Reading a binder's interface, one change at a time

The surface covered here is a broad, mostly nonpolar sheet of strands, edged on one side by a loop and a helix and on the other by more loops. It belongs to a zinc-ribbon domain-containing protein from Katanobacteria, and the sequence shown may be just one domain of it. The binder is a 70-residue minibinder made of three helices. Every structure and every outcome below comes from a structure prediction model, not a laboratory measurement, so whether any of these designs really binds is unknown.

Target sequence: MNITCVSCQKLISDDSKFCEHCGEKVQHKEPEHKKTDGIKFSTKSKEASKVVDHLEFLGYSISDNGSKDDLVKFIAFHKVKNNLFVNYSPATGFIVYTMFSLNQEKISKKRKELLEILNKANNFTHLCAFSISEGEQPSLISATWYPPEYSKSTFSDFLDLFEQDTRRGLNTEGLTEFG

Starting binder sequence: MFSKEEREAIKEEFKGHRQDLVEIVKIFMSGDNDELDEIINSEEVKEFFKEMREVFVELMEMLKEERRNQ

Backbone model:
Amino acid sequence: MNITCVSCQKLISDDSKFCEHCGEKVQHKEPEHKKTDGIKFSTKSKEASKVVDHLEFLGYSISDNGSKDDLVKFIAFHKVKNNLFVNYSPATGFIVYTMFSLNQEKISKKRKELLEILNKANNFTHLCAFSISEGEQPSLISATWYPPEYSKSTFSDFLDLFEQDTRRGLNTEGLTEFG
Amino acid sequence: MFSKEEREAIKEEFKGHRQDLVEIVKIFMSGDNDELDEIINSEEVKEFFKEMREVFVELMEMLKEERRNQ
């Protein structure tokens, strides 16, 4: 099973004792990174506030990511689970994604193979969509969507299914070669 | 209870919406909030999310049923 290194966010095998990319010992413990010491994220959006409260209850720490007016953008950090980027507008609902670092040199050498692997990953998944962002730090993106109206039970199921679906796609054969 | 045929139909319909969602996600990632606000309030984007909601409800019911039966 493939997991994410808590230090560098690159894909590694879950039976590794040390991350092959950064040398950090593979940990089941929380990373040292911490965003919410003493300052709680807040928003005037009622629906986004409910999602924030739900995520905080689950152990996420919330940090603003450029919110302005009705556009709510935050990052939810977790010690063990994947971090979540959340973008909300009443017009769109909740766009939720997580990112995993990729190796630019490996992508450049085998771009066609990577795209074929992503197509397979997208066939294994139902709720999330895998894609690549190639800015300054190339990343694998797992993205999904939730309606603009929060429901406690539906959102709880959604988070579980999104994480499970992301893990399913990350297990696609060959994908760790690009981490 | 979803039949095998119903499950495949729901999955195929949602797959089409996922690919369009990826384009919108990348627009959000580009980071210009003013241009973003104009785009996300367009009639095209509003219709996309209206359609996506209908499929999302069916998909969630299907996936929850599969988890209970595992």

In the starting model, helix 1 of the binder crosses the strands, where it meets target residues Ile95, Tyr97, Ala143 and Trp145. Helix 3 runs past Trp145 towards the target's helix at Asp157, Phe158 and Leu161. The short helix 2 sits at the far edge, near target residues Lys68, Leu71 and Thr92. Each step tries one or more changes on the best design so far, called the baseline. Changes are carried forward only when the prediction improves; otherwise the next step returns to the same baseline.

Step 1 combines p.Leu36Val in helix 2 with p.Arg53Ala in helix 3. Leu36 rests against the target's Leu71, while Arg53 lies on Trp145 and forms a salt bridge with Glu149. The predicted affinity conferred by the pair about equals that of the baseline, which stays as it is. Val36 still reaches Leu71, and Ala53 still touches Trp145 but has no charge to pair with Glu149. That salt bridge, at the rim of the interface, probably contributes little here.

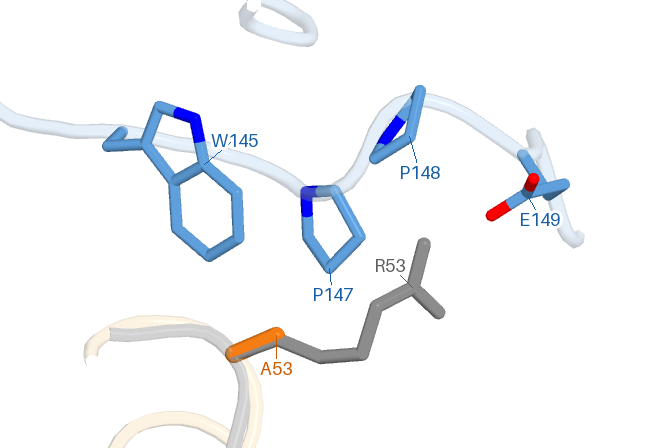
Close-up of p.Arg53Ala, with the old side chain in gray, the new one in orange and target residues Trp145, Pro147, Pro148 and Glu149 in blue. Here and below, any dashes link polar atoms that lie close in one sampled model; only those that persist from model to model count as bonds in the text.

Step 2 brings p.Arg18Lys in helix 1 and p.Met60Leu in helix 3. Arg18 hydrogen-bonds to the side chain of Thr125 and to the backbone of Asn122, Thr125 and Cys128 in the target. Met60 lies against Asp157, Phe158 and Leu161. The double variant's modelled binding to the target outperforms the baseline, so both changes are carried forward. Lys18 keeps all of those hydrogen bonds, and Leu60 makes only light contact with Thr154, Phe158 and Leu161. The contacts don't clearly explain the gain, and neither change can be credited alone.

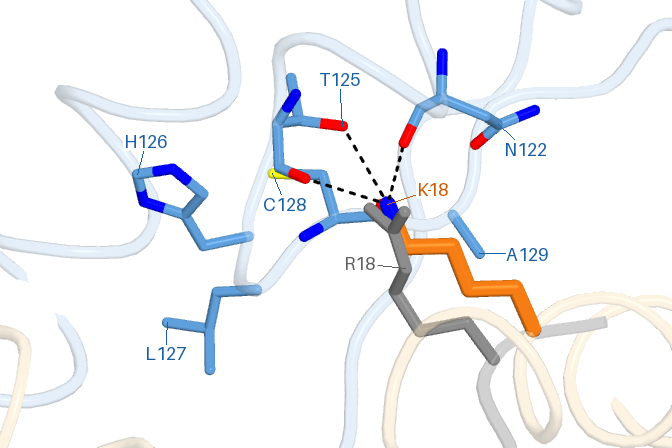
Close-up of p.Arg18Lys, with target residues Asn122, Thr125, His126, Leu127, Cys128 and Ala129.

Step 3 makes three changes: p.Lys15Leu in helix 1, p.Ile40Met in helix 2 and p.Phe49Leu at the start of helix 3. Lys15 hydrogen-bonds to the target's Asn123, Ile40 touches Thr92, and Phe49 lies against Thr92 and Trp145. Set against the baseline, the triple variant is predicted to be a weaker binder of the target, and it is dropped. Met40 and Leu49 keep their neighbors, with Met40 adding Ser89. Leu15 meets Asn122 but, being nonpolar, cannot replace the hydrogen bond to Asn123, which may be part of the cost.

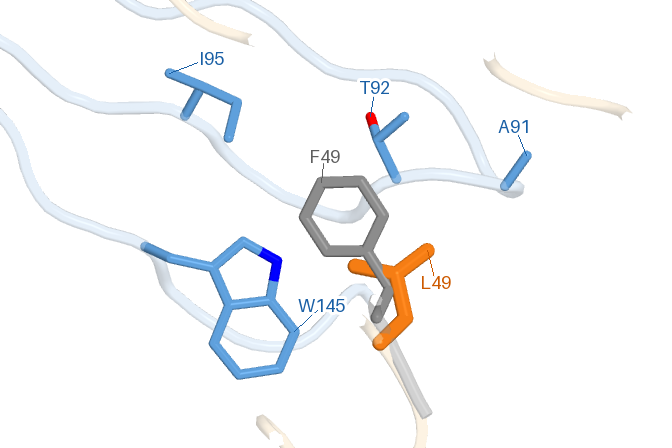
Close-up of p.Phe49Leu, with target residues Ala91, Thr92, Ile95 and Trp145.

Step 4 tests p.Lys18Ser, p.Asp34Trp and p.Lys64Arg. In the baseline, Lys18 holds the hydrogen bonds around Asn122, Thr125 and Cys128, Asp34 in helix 2 pairs with the target's Lys68, and Lys64 in helix 3 pairs with Asp157. The predicted affinity conferred by the three changes trails that of the baseline, which is kept. Arg64 preserves its salt bridge, but Trp34 finds no lasting partner and Ser18 only grazes Ala129. Serine is probably too short to reach the groups that lysine bonds to, though the loss of Asp34's charge may matter as well.

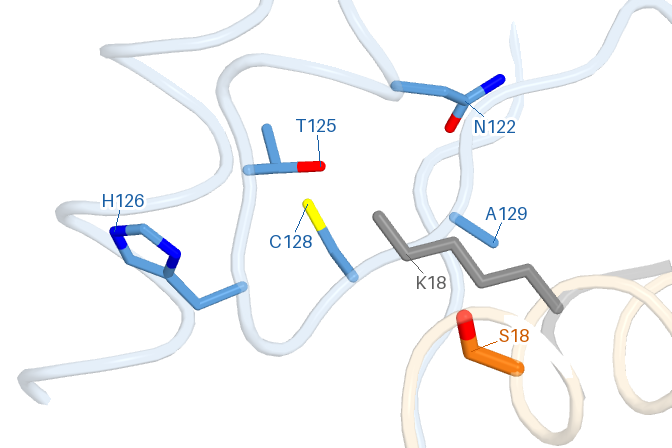
Close-up of p.Lys18Ser, with target residues Asn122, Thr125, His126, Cys128 and Ala129.

Step 5 pairs p.Lys26Asn in helix 1 with p.Met52Phe in helix 3. Lys26 hydrogen-bonds to the backbone of the target's Ile132, and Met52 sits on Trp145. The double variant's computed binding parallels the baseline, so neither change is kept. Asn26 loses its contact altogether, while Phe52 stays on Trp145. The bond to Ile132 therefore seems to add little, unless the new aromatic ring is making up for it.

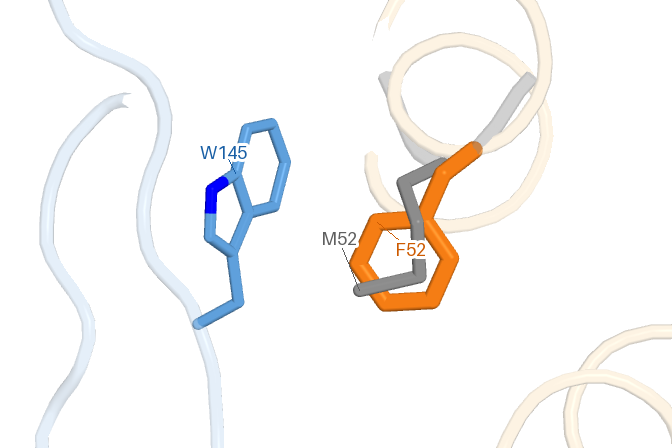
Close-up of p.Met52Phe, with target residue Trp145.

Step 6 joins p.Leu21Phe in helix 1 to p.Lys64Ile in helix 3. Leu21 faces the strands at Thr144 and Trp145, and Lys64 pairs with Asp157. Set against the baseline, this variant is predicted to be an equivalent binder of the target, and the baseline stands. Phe21 spreads over Ile95, Ala129, Ala143, Thr144 and Trp145, while Ile64 touches Thr154 and Asp157 without a salt bridge. The wider nonpolar contact at 21 may be offset by the lost charge at 64.

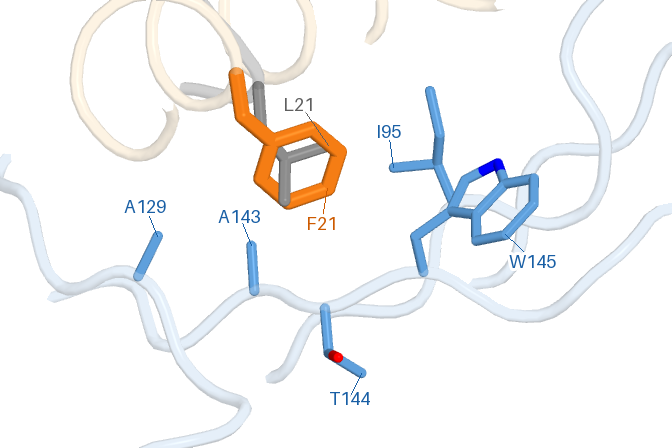
Close-up of p.Leu21Phe, with target residues Ile95, Ala129, Ala143, Thr144 and Trp145.

Step 7 changes p.Phe28Trp in helix 1, p.Ile40Tyr in helix 2 and p.Arg67Thr in helix 3. Phe28 nestles against the target's Leu71, Asn87 and Ile95, Ile40 touches Thr92, and Arg67 forms a salt bridge with Asp160. The predicted affinity conferred by these changes trails that of the baseline by a wide margin, and they are discarded. Trp28 and Tyr40 keep their neighbors, but Thr67 has no charge to offer Asp160. That loss may contribute, yet the contacts alone don't account for so large a drop.

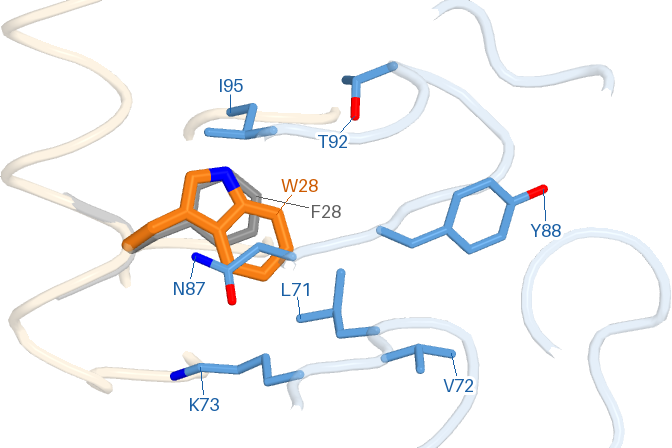
Close-up of p.Phe28Trp, with target residues Leu71, Val72, Lys73, Asn87, Tyr88, Thr92 and Ile95.

Step 8 combines p.Leu21His and p.Phe28Ser in helix 1 with p.Phe56Val in helix 3. Leu21 covers Thr144 and Trp145, Phe28 covers Leu71, Asn87 and Ile95, and Phe56 fills a pocket lined by the target's Trp145, Tyr146, Pro147 and Phe158. The triple variant's modelled binding falls far below the baseline, which remains in place. His21 gains a hydrogen bond to the backbone of Thr144, and Ser28 gains one to Asn87, but Val56 reaches only Trp145. Two aromatic side chains are gone at once, and the lost nonpolar contact is a likely reason.

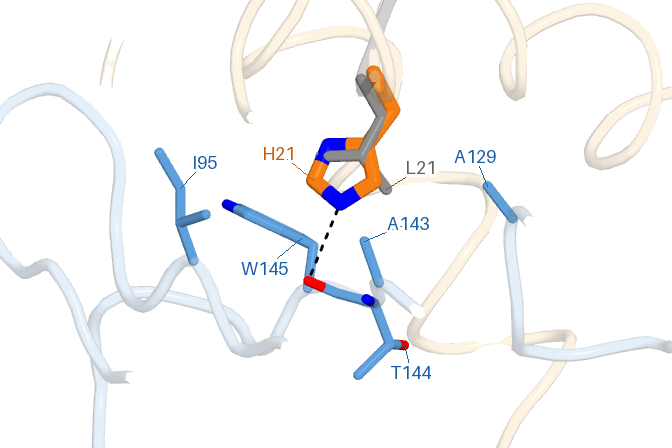
Close-up of p.Leu21His, with target residues Ile95, Ala129, Ala143, Thr144 and Trp145.

Step 9 returns to two of those positions with p.Phe28His and p.Phe56Gln, and adds p.Met52Leu. The baseline contacts are as before: Phe28 on Leu71, Asn87 and Ile95, Phe56 in the pocket around Trp145, and Met52 on Trp145 itself. Set against the baseline, this variant is predicted to be an equivalent binder of the target, so nothing is carried forward. His28 stays on Asn87 and Ile95, Leu52 stays on Trp145, and Gln56 touches Trp145 and Pro147 while hydrogen-bonding to the backbone of Trp145. That new bond may compensate for the lost ring at 56.

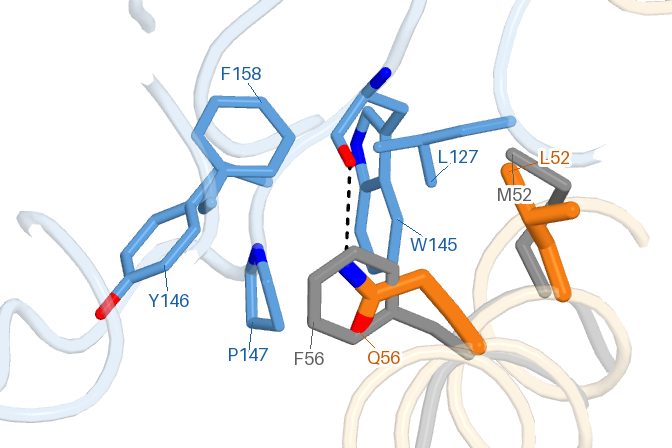
Close-up of p.Phe56Gln and p.Met52Leu, with target residues Leu127, Trp145, Tyr146, Pro147 and Phe158.

Step 10 brings together p.Leu21Phe, p.Met52Phe and p.Met62Ile. Leu21 and Met52 both meet Trp145 from neighboring helices, while Met62 in helix 3 has no steady contact with the target. The predicted affinity conferred by the three changes exceeds that of the baseline, and all three are carried forward. Phe21 now reaches Ile95 and Ala143 as well as Thr144 and Trp145, Phe52 remains on Trp145, and Ile62 still touches nothing. More aromatic surface around Trp145 is a plausible reason, but Phe21 and Phe52 each appeared earlier in other company without a gain, so the credit stays shared.

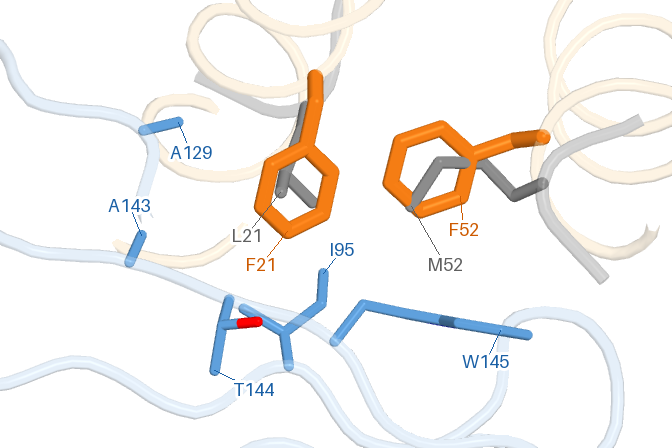
Close-up of p.Leu21Phe and p.Met52Phe, with target residues Ile95, Ala129, Ala143, Thr144 and Trp145.

Step 11 tries p.Val25Met in helix 1 and p.Phe56Thr in helix 3. Val25 sits on the target's Ile95 and Ala143, and Phe56 now covers Leu127, Trp145, Pro147 and Phe158. The double variant's predicted binding parallels the baseline, which is unchanged. Met25 adds Ile141 to its contacts, whereas Thr56 retains only Trp145. The longer nonpolar side chain at 25 may help balance what is lost at 56.

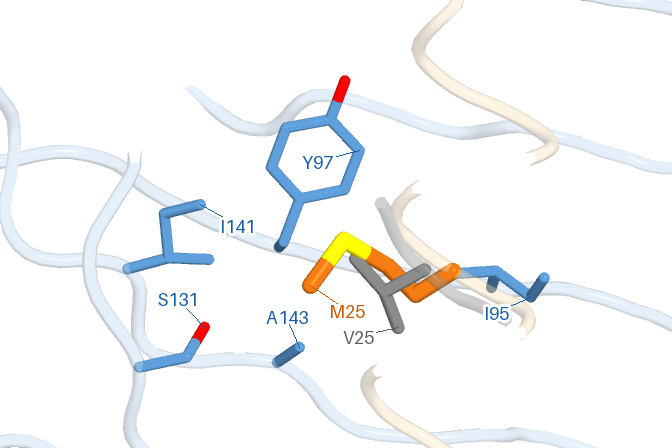
Close-up of p.Val25Met, with target residues Ile95, Tyr97, Ser131, Ile141 and Ala143.

Step 12 puts p.Met29Leu in helix 1 alongside p.Phe56Arg in helix 3. Met29 rests on the target's Tyr97 and Ile141, and Phe56 occupies the same pocket as before. Set against the baseline, this variant is predicted to be a much weaker binder of the target, and it is rejected. Leu29 keeps Tyr97 only. Arg56 hydrogen-bonds to Thr144 and to the backbone of Trp145, but gives up Leu127, Pro147 and Phe158. A charged side chain probably suits this largely nonpolar pocket poorly.

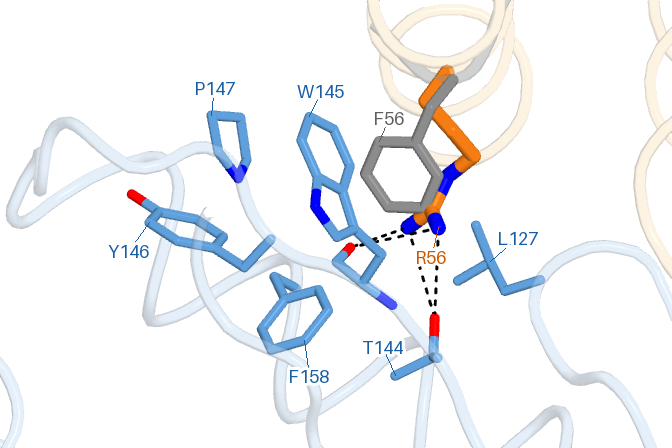
Close-up of p.Phe56Arg, with target residues Leu127, Thr144, Trp145, Tyr146, Pro147 and Phe158.

Step 13 tests p.Met29Leu again, this time with p.Lys26Asn. Met29 touches Tyr97 and Ile141, and Lys26 hydrogen-bonds to the backbone of Ile132. The predicted affinity conferred by the pair roughly equals that of the baseline, so the baseline holds. Leu29 keeps both neighbors, and Asn26 again makes no steady contact. Leucine and methionine are both nonpolar and similar in size, which fits the small effect.

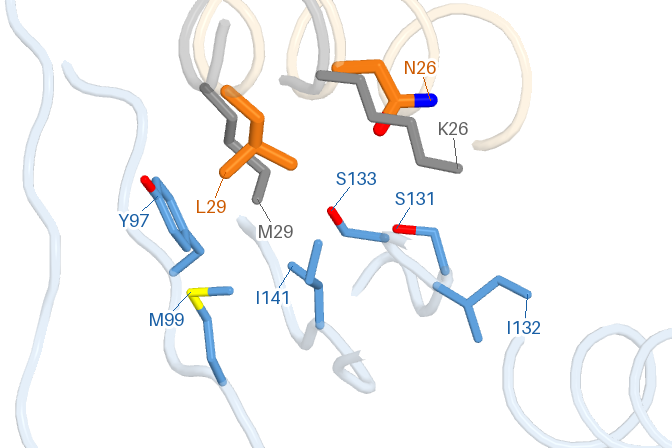
Close-up of p.Met29Leu and p.Lys26Asn, with target residues Tyr97, Met99, Ser131, Ile132, Ser133 and Ile141.

Step 14 makes two conservative changes, p.Ile10Val in helix 1 and p.Glu51Asp in helix 3. Neither old residue has a steady contact with the target. The double variant's modelled binding parallels the baseline, and neither change is adopted. Val10 and Asp51 don't reach the target either. Similar chemistry placed away from the interface would be expected to matter little.

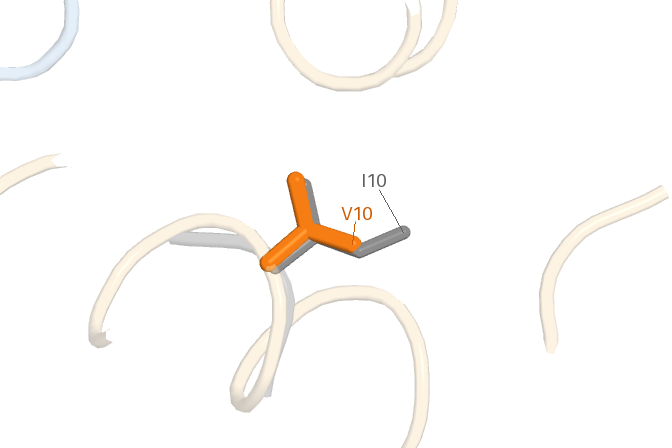
Close-up of p.Ile10Val, where no target residue is close enough to be drawn.

Step 15 changes neighbors in helix 3, p.Leu63Ile and p.Lys64Tyr. Leu63 lies among the target's His126, Leu127 and Leu161, while Lys64 touches Asp157 and hydrogen-bonds to Thr154. Set against the baseline, the pair is predicted to give a weaker binder of the target, and it is not kept. Ile63 loses Leu127. Tyr64 touches Asp157 and Leu161 and hydrogen-bonds to the backbone of Phe158, but nearby Phe56 lets go of Pro147 and Phe158. This thinner nonpolar contact may explain the decline.

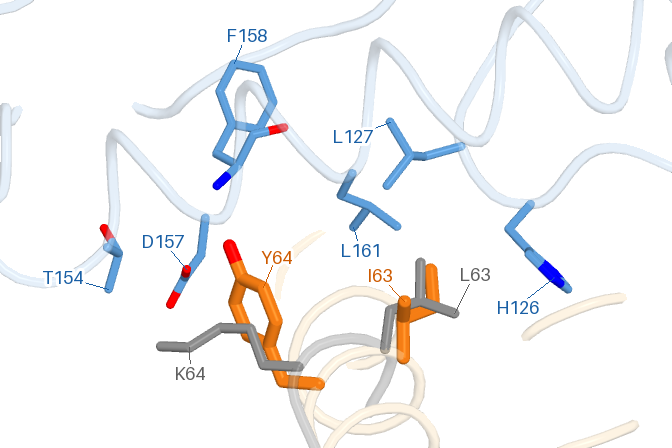
Close-up of p.Lys64Tyr and p.Leu63Ile, with target residues His126, Leu127, Thr154, Asp157, Phe158 and Leu161.

Step 16 combines p.Phe14Lys in helix 1 with p.Lys64Gln in helix 3. Phe14 covers the target's His126 and Leu127, and Lys64 is the same residue that meets Thr154 and Asp157. The predicted affinity conferred by the two changes trails that of the baseline by a large margin, and the baseline is retained. Lys14 hydrogen-bonds to the backbone of His126 but loses Leu127, while Gln64 still hydrogen-bonds to Asp157. Swapping an aromatic ring for a charge beside Leu127 is the likelier problem, though the two changes aren't separated.

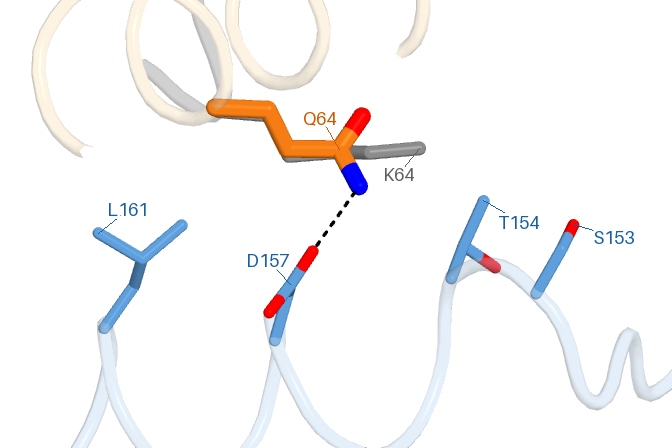
Close-up of p.Lys64Gln, with target residues Ser153, Thr154, Asp157 and Leu161.

Step 17 makes three changes, p.Lys18Met, p.Phe28Ser and p.Arg53Ser. Lys18 supplies the hydrogen bonds to Asn122, Thr125 and Cys128, Phe28 lies on Asn87, Thr92 and Ile95, and Arg53 pairs with Glu149. The triple variant's computed binding underperforms the baseline severely, so the changes are dropped. Met18 touches only Cys128 and Ala129, Ser28 hydrogen-bonds to Asn87 without covering Ile95, and Ser53 keeps only Trp145. Losing polar contacts at 18 and nonpolar ones at 28 together probably accounts for much of the fall.

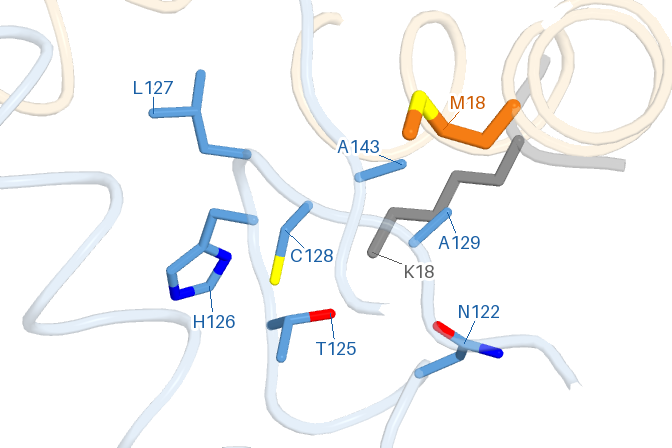
Close-up of p.Lys18Met, with target residues Asn122, Thr125, His126, Leu127, Cys128, Ala129 and Ala143.

Step 18 pairs p.Lys18Leu with p.Gly31Trp, which lies in the loop between helices 1 and 2. Lys18 has the hydrogen bonds just described, and Gly31 only brushes the target's Lys73. Set against the baseline, this variant is predicted to be a weaker binder of the target, and it is set aside. Leu18 touches Ala129 alone, and Trp31 does no more than Gly31 did. A nonpolar side chain at 18 cannot form the lost hydrogen bonds, which is a reasonable explanation.

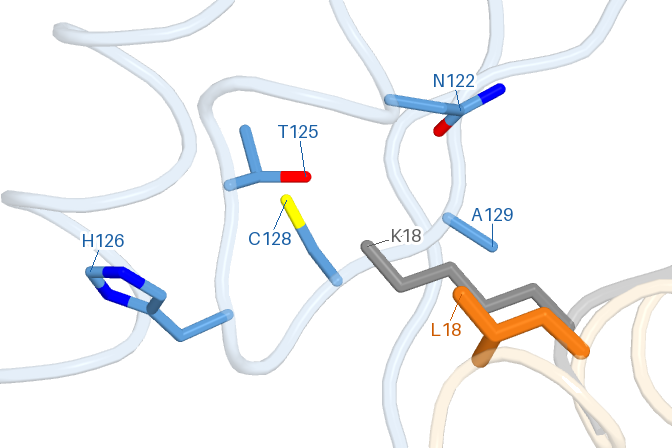
Close-up of p.Lys18Leu, with target residues Asn122, Thr125, His126, Cys128 and Ala129.

The best design overall is therefore the baseline set at step 10. It differs from the start by p.Arg18Lys, p.Leu21Phe, p.Met52Phe, p.Met60Leu and p.Met62Ile, and is predicted to bind better than the start.

Final binder sequence: MFSKEEREAIKEEFKGHKQDFVEIVKIFMSGDNDELDEIINSEEVKEFFKEFREVFVELLEILKEERRNQ

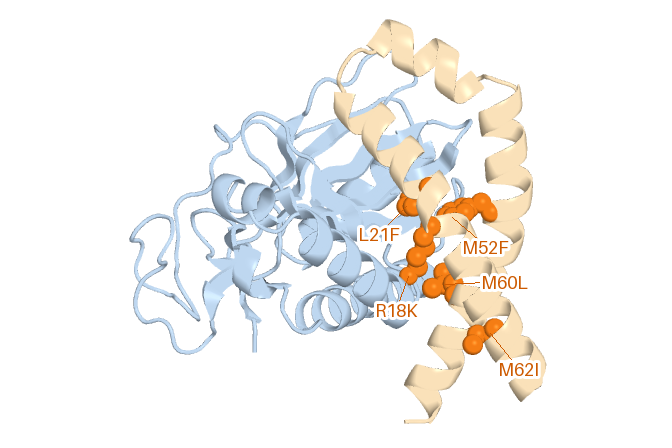
The whole final complex, with the target in pale blue, the binder in pale orange and the side chains that differ from the start shown as orange spheres.

What does this target want from a binder? The predictions favor a nonpolar, partly aromatic face against the strands, with polar side chains placed where the loops offer partners. Position 18 needs a long, positively charged side chain that can hydrogen-bond around Asn122, Thr125 and Cys128. Serine, methionine and leucine all lose those bonds, and every set containing one of them is predicted to be worse.

Around Trp145, phenylalanine at 21 and 52 belongs to the best design, although its benefit appears only in combination. Position 28 favors an aromatic side chain beside Asn87 and Ile95. Both sets with serine there fall far behind, while histidine is tolerated in its one trial; tryptophan appears in a poor set whose cause is unclear. At 56, phenylalanine fills the pocket well, and glutamine or threonine can be tolerated, but arginine is best avoided. At 14, an aromatic side chain against His126 and Leu127 looks safer than a charged one.

Some positions are more forgiving. Asparagine at 26 and leucine at 29 cost little in the pairs tried, and the salt bridge from Arg53 to Glu149 seems dispensable when alanine replaces it. Near the target's acidic Asp157 and Asp160, positive charge at 64 and 67 is sensible, but its value is never isolated. The broad lesson is to preserve nonpolar cover over the strands and Trp145, keep the hydrogen bonds at 18, and not assume that one new hydrogen bond will repay a lost aromatic ring.